# Minibinder designs against a Methylobacteriaceae nuclease-domain protein

The target is the Phage-Barnase-EndoU-ColicinE5/D-RelE like nuclease 3 domain-containing protein from Methylobacteriaceae.

Target sequence: MDFEHLLGLHTGTYHHSLAITEISPPIARSLSANVTTVLLSADTIRKQLKHHRELPISAYRYVRNALVMGEYRQDSPRSAIVLYTHNVEPYQNFRVYLKATQSGDEIYLLSFLIMRDRDLKREQRKPFPVIRPHLETRKGAEAP

Starting binder: SLLRMLAFIPKLYKQSPNSPLMKRVLEVSAEAKAASGGMTDEEYGQSLEDAVIEAFDEIRRAQ

Computed backbone of the complex, before any changes:
């Protein structure tokens, strides 16, 4: 992810959707998506600044890892919740909410936040089907 | 990258030249440049990016 463009989304000097990363084709198909690129929009950043003011901009260094390594749980035909635990300093739990458009031509990150351990446990108890379990660094360790 | 960060700062200045954010970004950019001796462009670019991100977070926390 290009942090110059992320900063530009925060200031309004960048007006395009920012590509975060590619997700695996099986995950994209589970969301009824025809694409694998996850996009971050200015609308999402505005909502993040309004509803998740505690999230530092530096936390976005971990969003790609969350999408690559995190557990995917399906909460609707076109949306998933991603639960990621960063297991080195800083130890933090992240939640990403993804949704594909009705056409399936775009996938958007709609929210990104840090969770306390109890919030993670609450998310894990929800009856959402697991699309893909959390990848382990030791077993699936590849360059990000 | 270094070139992208160096291009970003003038764009921010043009948009909001007198903001507390812009003042802080200019300060940390000057500090990063002063500390850049002996760095590769990649190292300097990363140092500058980190400094500007921290300036954004600092200003957000102060508001």
């Amino acid at each position: 992810m290009d942090f110059e463009h992320l900063l530009g989304l925060h200031t309004g000097t960048y007006h395009h959707s920012l590509a975060i990363t590619e997700i695996s084709p099986p995950i994209a198909r589970s969301l009824s998506a025809n694409v694998t690129t996850v996009l971050l929009s200015a609308d999402t950043i505005r909502k993040q600044l309004k509803h998740h003011r505690e999230l530092p901009i530096s936390a976005y260094r971990y969003v790609r890892n969350a999408l690559v390594m995190g557990e995917y749980r399906q909460d609707s035909p076109r949306s998933a919740i991603v639960l990621y635990t960063h297991n080195v300093e800083p130890y933090q739990n992240f939640r990403v909410y993804l949704k594909a458009t009705q056409s399936g031509d775009e996938i958007y990150l709609l929210s990104f936040l840090i969770m306390r351990d109890r919030d993670l446990k609450r998310e894990q108890r929800k009856p959402f089907p697991v699309i893909r379990p959390h990848l382990e660094t030791r077993k699936g360790a590849e360059a990000p | 990258s270094l070139l992208r960060m160096l291009a970003f700062i003038p764009k921010l200045y043009k948009q909001s030249p007198n903001s507390p954010l812009m003042k802080r970004v200019l300060e940390v950019s000057a500090e990063a440049k002063a500390a850049s001796g002996g760095m590769t462009d990649e190292e300097y670019g990363q140092s500058l990016e980190d400094a500007v991100i921290e300036a954004f977070d600092e200003i957000r926390r102060a508001q």

All structures and binding effects here were predicted from modelled complexes, and none was measured.

## The binder's first and third helices

The first design changed binder methionine 5 to tyrosine, phenylalanine 8 to threonine and arginine 60 to glutamate. Met5 and Phe8 had rested on target Glu4, Phe8 also on Leu7, and Arg60 had hydrogen-bonded to the target backbone at Arg53 and Leu55. In this model, the substitutions appeared to leave the binder far worse at binding. No reliable pose emerged, perhaps because both helices lost contacts at once. The starting binder remained the reference for comparison.

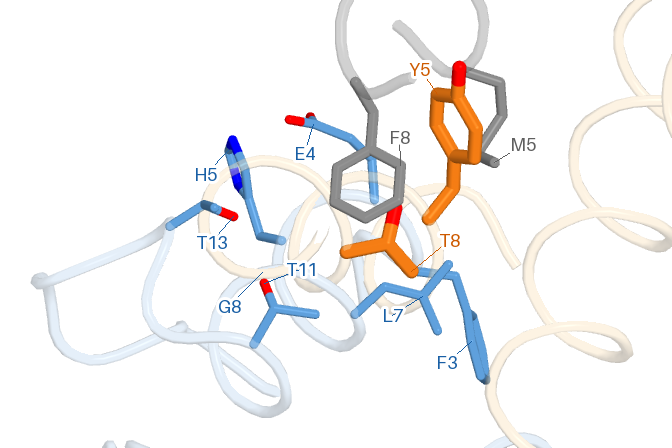
Methionine 5 to tyrosine and phenylalanine 8 to threonine, overlaid on the earlier pose near target Glu4 and Leu7, with old side chains gray, new ones orange and target residues blue. In every panel, a dashed line is a polar contact in that particular model; the text counts only contacts that most of the models share.

The second design changed glutamate 49, which lay against target Phe3, to valine. This was predicted to leave the binder holding the target more tightly, and it became the reference. Val49 kept that contact, binder Met5 and Val52 reached target Leu7, and binder Asp57 gained a hydrogen bond to target Ser58, though contacts with target Thr13 and Leu49 lapsed. A nonpolar neighbour may have suited Phe3, or the binder may simply have settled differently.

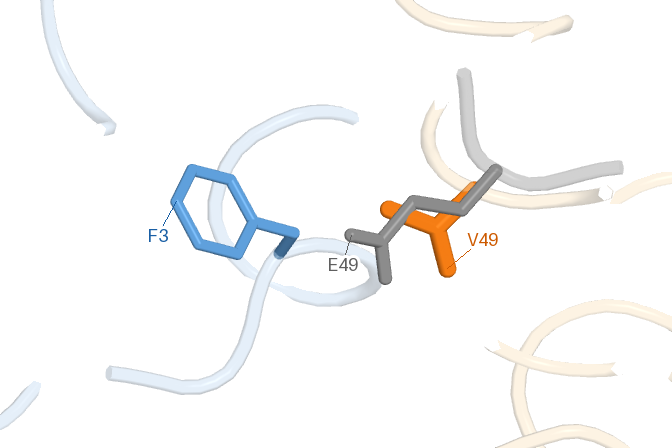
Glutamate 49 to valine, beside target Phe3.

Next came arginine 4 to lysine, methionine 5 to asparagine, glutamine 15 to leucine and aspartate 57 to serine. The old residues had, respectively, paired with target Asp2, touched Glu4 and Leu7, bonded to the Thr11 backbone, and bonded to Ile57 and Ser58. The predicted change in binding was a large decrease. The binder could not be placed with confidence, possibly because so many polar links were disturbed.

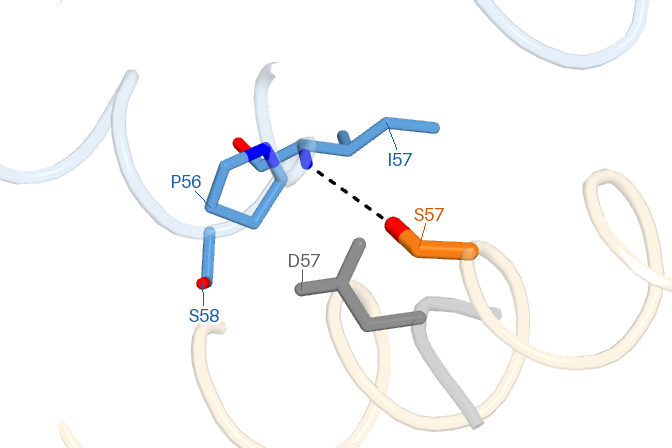
Aspartate 57 to serine, with target Pro56, Ile57 and Ser58.

## Nonpolar contacts around target Leu7 and Thr11

The fourth design changed glutamine 46 to phenylalanine, valine 52 to tyrosine, phenylalanine 56 to valine and arginine 60 to phenylalanine. Gln46 had only grazed the target. Val52 had touched target Leu7, Phe56 had covered Leu7, Thr11 and Ile57, and Arg60 had held the backbone of the Arg53 loop. The modelled binder appeared worse at binding. Tyr52 and Val56 kept the same partners, while Phe60 lay against target His10 and Leu49 without the loop's hydrogen bonds. Losing those bonds or the bulk at position 56 could have contributed.

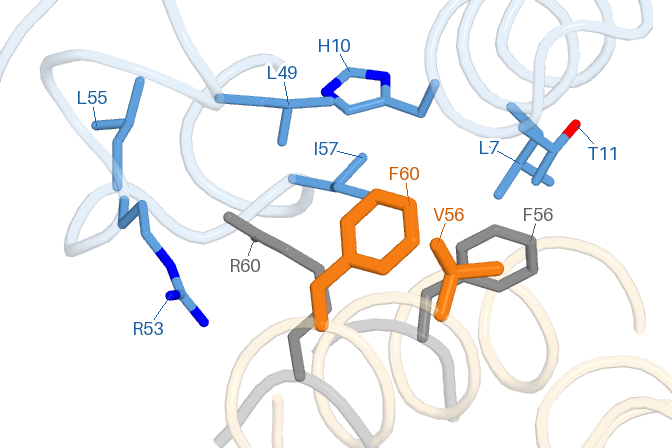
Phenylalanine 56 to valine and arginine 60 to phenylalanine, with target residues including Leu7, His10, Leu49 and Ile57.

The fifth design changed leucine 12, which sat against target Thr11, to alanine. The binder was predicted to bind less tightly. Ala12 made no lasting contact, binder Gln15 lost its bond to the Thr11 backbone, and binder Met5 left target Leu7. Leucine's reach apparently helped seat the first helix.

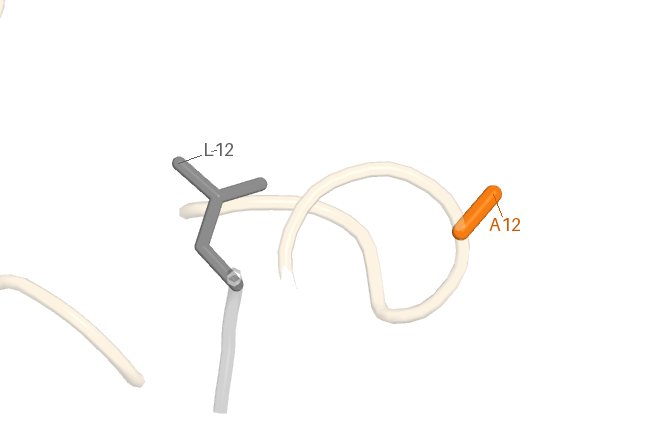
Leucine 12 to alanine, with the old binder overlaid on the new pose and no target residue near enough to draw.

The sixth combined methionine 5 to alanine, phenylalanine 8 to methionine, glutamine 15 to methionine and phenylalanine 56 to asparagine. Met5, Phe8 and Phe56 had all touched target Leu7, and Gln15 had bonded to target Thr11. Predicted binding fell steeply. The model found no dependable arrangement, plausibly because much of the nonpolar cover over Leu7 had gone.

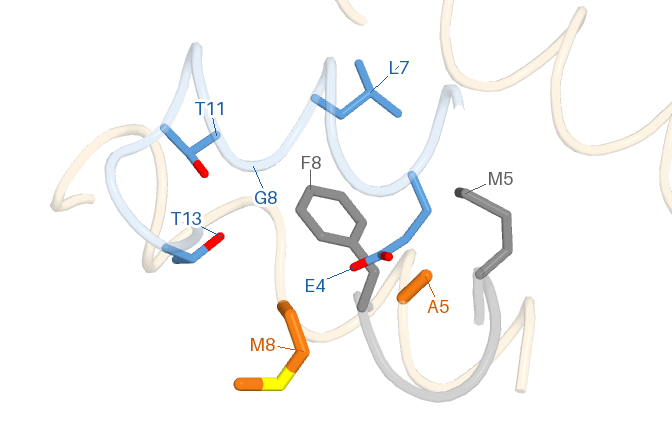
Phenylalanine 8 to methionine and methionine 5 to alanine, overlaid on the earlier pose near target Glu4, Leu7 and Thr11.

## Polar contacts and their neighbours

The seventh design changed aspartate 57 to glutamate. The aspartate had lain against target Pro56 and accepted hydrogen bonds from the backbone of target Ile57 and Ser58, where a helix begins. In this model, the substitution appeared to make binding much worse, and the pose became uncertain. Exposed backbone NH groups at a helix start suit a carboxylate. The charge was unchanged, so the extra length may have fitted poorly in this particular binder.

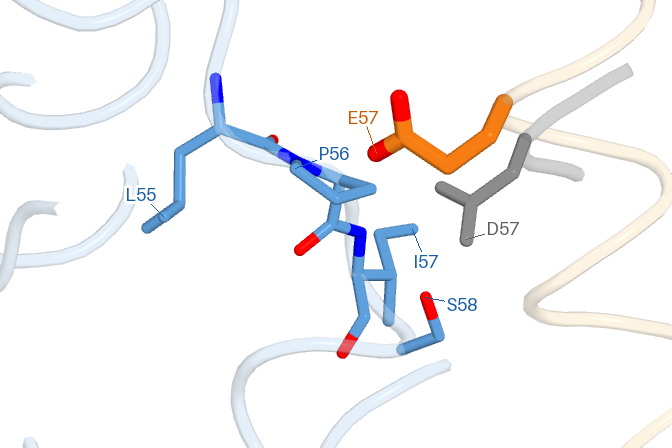
Aspartate 57 to glutamate, overlaid on the earlier pose beside target Leu55, Pro56, Ile57 and Ser58.

The eighth changed glutamine 15, hydrogen-bonded to the backbone of target Thr11, to threonine. The binder was expected to bind about as tightly, and the reference stood. Thr15 only brushed target Thr13, suggesting that the lost bond had contributed little.

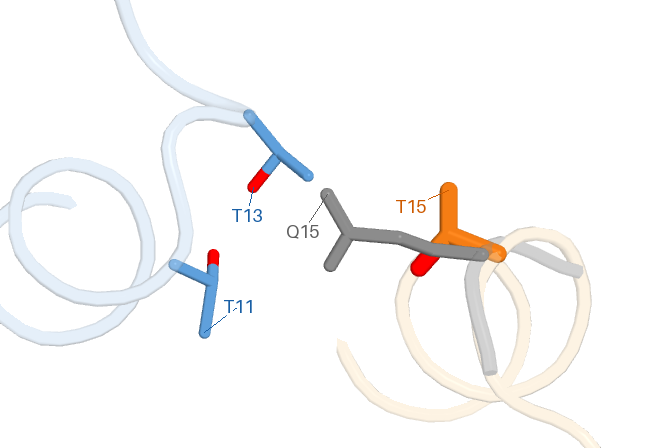
Glutamine 15 to threonine, near target Thr11 and Thr13.

The ninth made three substitutions: alanine 7 to aspartate, aspartate 57 to glutamate and arginine 60 to tyrosine. Ala7 had no regular partner, whereas Asp57 and Arg60 had bonded to the target backbone between Arg53 and Ser58. The computed effect was a large loss of binding, with no trustworthy pose. Glu57 alone had done the same, so this said little about the other two.

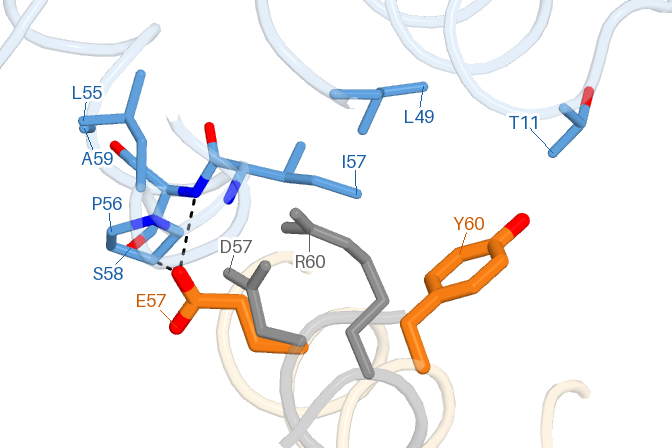
Aspartate 57 to glutamate and arginine 60 to tyrosine, with target residues including Leu49, Pro56, Ile57 and Ser58.

## From target Phe3 to His10

The tenth design changed phenylalanine 8 to tyrosine, valine 49 to isoleucine and isoleucine 53 to methionine. Phe8 had touched target Leu7, Val49 had touched Phe3, and Ile53 had nestled among Phe3, Leu7, Ile57 and Ser58. The modelled binder appeared much poorer at binding and found no convincing position. Although each substitution was conservative, this surface may be sensitive to side-chain shape.

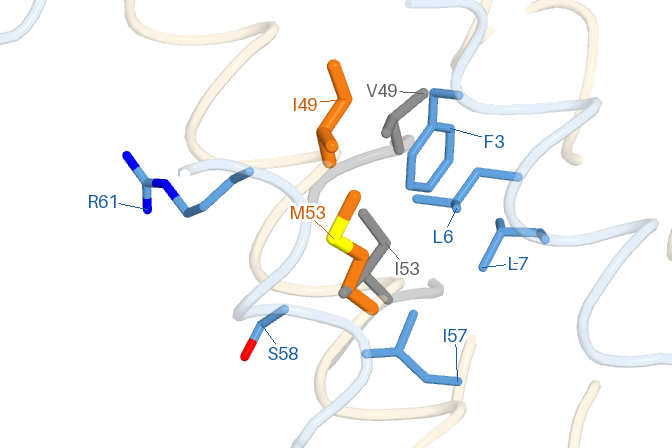
Isoleucine 53 to methionine and valine 49 to isoleucine, near target Phe3, Leu7 and Ile57.

The eleventh changed proline 10 to arginine, valine 49 to glutamate and arginine 60 to tyrosine. Pro10 had no steady contact, Val49 had met target Phe3, and Arg60 had bonded to the target's Arg53 loop. Together the substitutions were predicted to tighten binding, and the design became the reference.

Tyr60 bonded to the backbone of target His10 and lay against His10, Leu49 and Ile57, as its ring and hydroxyl would allow. Glu49 still touched target Phe3, despite the nearby like charge of Glu4, and binder Arg4 gained a salt bridge to Glu4. Arg10 stayed clear of the target, though replacing proline may have steadied the helix. No substitution could be credited alone.

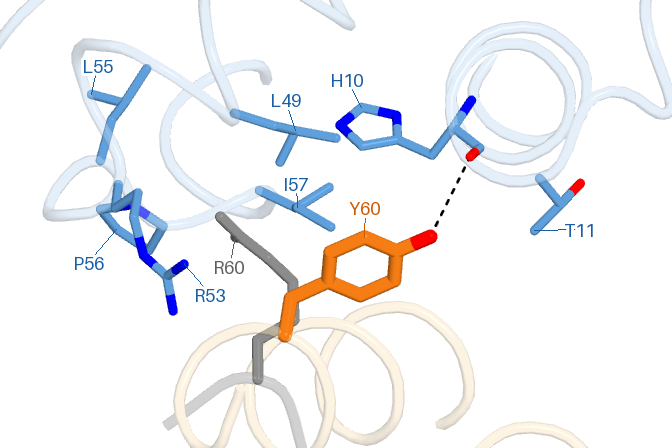
Arginine 60 to tyrosine, with target residues including His10, Leu49 and Ile57.

## The target's Arg53 to Ser58 stretch

The twelfth design changed phenylalanine 56 to leucine, aspartate 57 to glutamate, tyrosine 60 to glutamate and glutamine 63 to alanine. Phe56, Asp57 and Tyr60 had surrounded target Ile57, and the backbone of Gln63 had bonded to target Arg53. Predicted binding dropped sharply, and the placement was unreliable. Removing both rings may have left the target's Ile57 patch poorly covered.

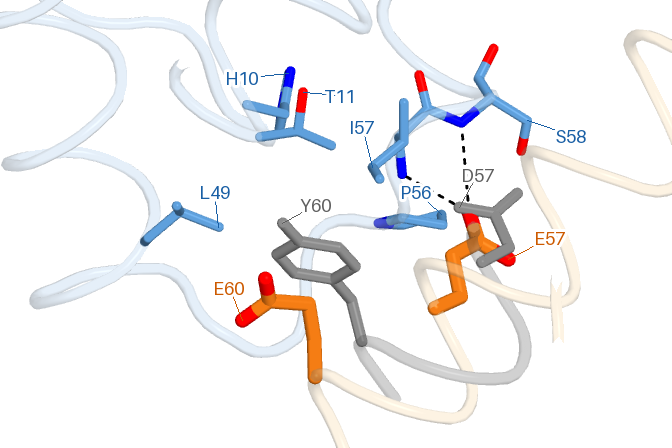
Aspartate 57 to glutamate and tyrosine 60 to glutamate, near target His10, Leu49, Ile57 and Ser58.

The thirteenth paired aspartate 57 to glutamate, at the site bonded to target Ile57 and Ser58, with isoleucine 9 to leucine and serine 29 to alanine, both outside the interface. In this model, the binder appeared far worse at binding. Glu57 kept the aspartate's contacts, while binder Tyr60 left target Ile57 and binder Gln63 lost target Arg53. These modest shifts did not explain so large a fall.

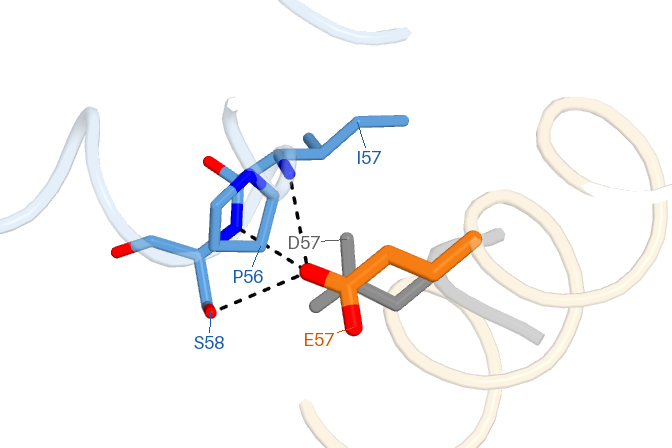
Aspartate 57 to glutamate, beside target Pro56, Ile57 and Ser58.

The fourteenth changed serine 16 to aspartate, serine 29 to alanine and aspartate 57 to glutamate. Only Asp57 had engaged the target, at Pro56, Ile57 and Ser58. The binder was expected to hold the target much less tightly. Glu57 kept the backbone bonds but lost the one to the side chain of target Ser58. Binder Tyr60 again left target Ile57, hinting that the longer acid disturbed its neighbour.

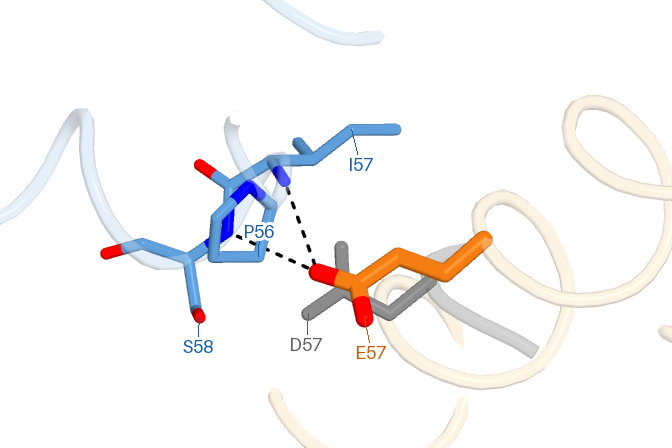
Aspartate 57 to glutamate, shown with target Pro56, Ile57 and Ser58.

The fifteenth changed leucine 12 to isoleucine, glutamine 15 to methionine and aspartate 57 to glutamate. Leu12 and Gln15 had contacted target Thr11, and Asp57 had capped the target helix at Ile57. The predicted change was a large decrease in binding, without a settled pose. Glu57 was again a suspect, though the substitutions facing Thr11 may have contributed.

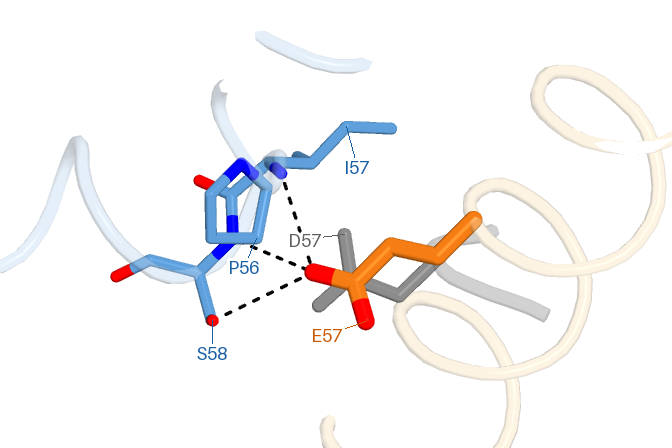
Aspartate 57 to glutamate, next to target Pro56, Ile57 and Ser58.

## The two ends of the interface

The sixteenth design changed lysine 11, which touched target Thr13, to arginine. The modelled binder appeared no better or worse at binding, and the reference was kept. Arg11 had no persistent partner, so that contact was probably dispensable.

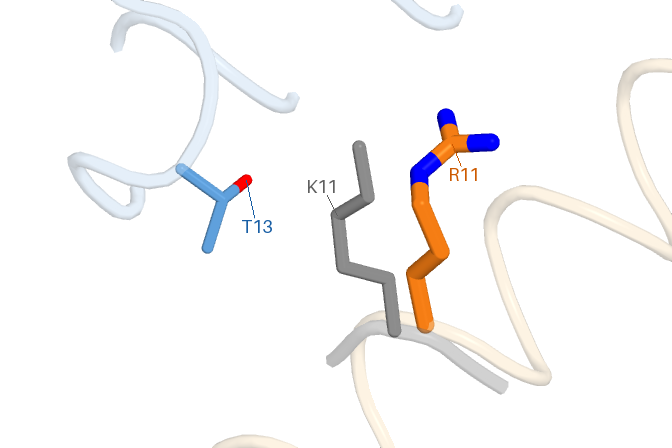
Lysine 11 to arginine, near target Thr13.

The seventeenth changed arginine 4 to glutamate, phenylalanine 8 to tyrosine and glutamine 63 to methionine. Arg4 had formed salt bridges with target Asp2 and Glu4, Phe8 had lain on Glu4 and Leu7, and the Gln63 backbone had bonded to Arg53. Computed binding was far weaker, and no firm pose was found. An acid facing the target's acids would be repelled, although Tyr8 could also have interfered.

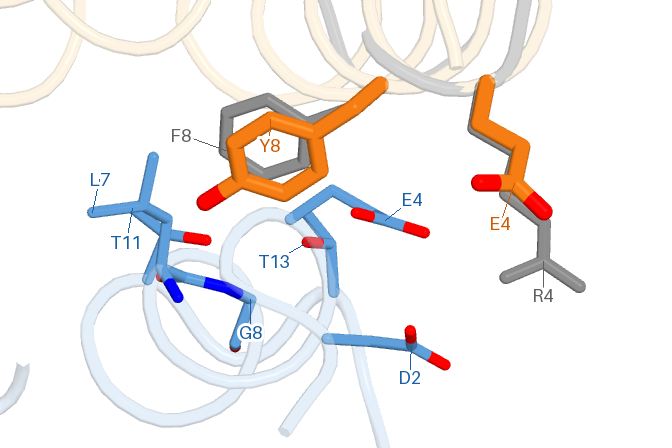
Phenylalanine 8 to tyrosine and arginine 4 to glutamate, overlaid on the earlier pose near target Asp2, Glu4 and Leu7.

The eighteenth changed alanine 7 to aspartate, serine 16 to aspartate, aspartate 57 to glutamate and tyrosine 60 to arginine. Ala7 and Ser16 had no steady partners, Asp57 had bonded to target Ile57 and Ser58, and Tyr60 had contacted target His10, Leu49 and Ile57. Predicted binding increased, making this the reference.

Arg60 regained the backbone of target Arg53 and Leu55, while Glu57 bonded only to the backbone of target Ile57. Asp7 grazed target Tyr14, and Asp16 remained free. Binder Phe8 spread onto target Gly8, Thr13 and Tyr14, suggesting a reseated first helix that may have accommodated Glu57. Each substitution had appeared in some poorer design or in the starting binder, so the gain seemed to depend on the combination.

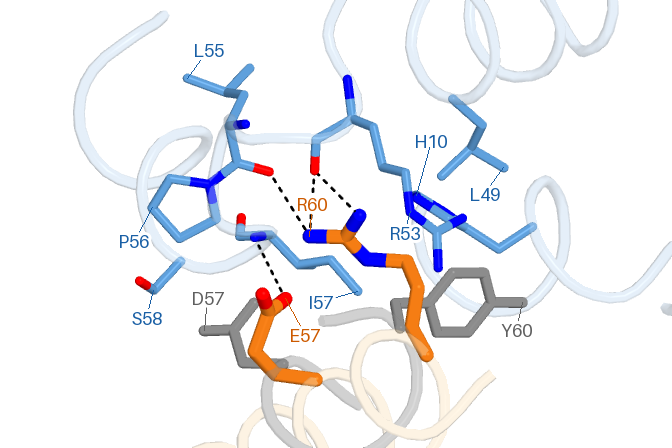
Tyrosine 60 to arginine and aspartate 57 to glutamate, with target residues including Arg53, Leu55 and Ile57.

## What the target asks of a binder

The eighteenth design was the best overall, with a confidently modelled interface and far better predicted binding than the start. It carried alanine 7 to aspartate, proline 10 to arginine, serine 16 to aspartate and aspartate 57 to glutamate, with positions 49 and 60 back at their original residues.

Final binder: SLLRMLDFIRKLYKQDPNSPLMKRVLEVSAEAKAASGGMTDEEYGQSLEDAVIEAFEEIRRAQ

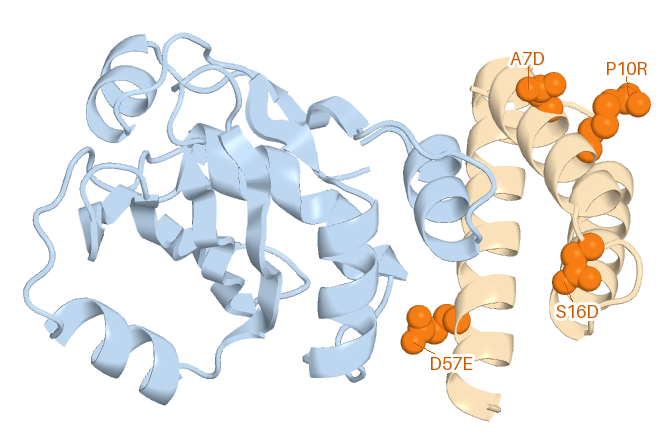
The final complex, with the target pale blue, the binder pale orange and side chains that differ from the start as orange spheres.

The predictions favored large nonpolar side chains over target Phe3, Leu7, Thr11 and Ile57, supplied by binder Met5, Phe8, Leu12, Ile53 and Phe56. Only Leu12 was tested alone, but every design that altered this group fared worse.

Around that core, they favored arginine at binder position 4 facing target Asp2 and Glu4, and retained binder Asp50 opposite target Arg61. Position 49 accepted valine or glutamate against target Phe3. Position 60 suited a hydrogen-bond donor, either arginine reaching the Arg53 loop or tyrosine reaching His10. Position 57 suited a carboxylate at the backbone of target Ile57, with aspartate the safer choice, since glutamate was favored in only one combination. Binder positions 11 and 15 each tolerated a polar replacement.

The predictions argued against shrinking the nonpolar core, placing acids at binder positions 4 or 60, and assuming that a conservative substitution would behave alike in every binder.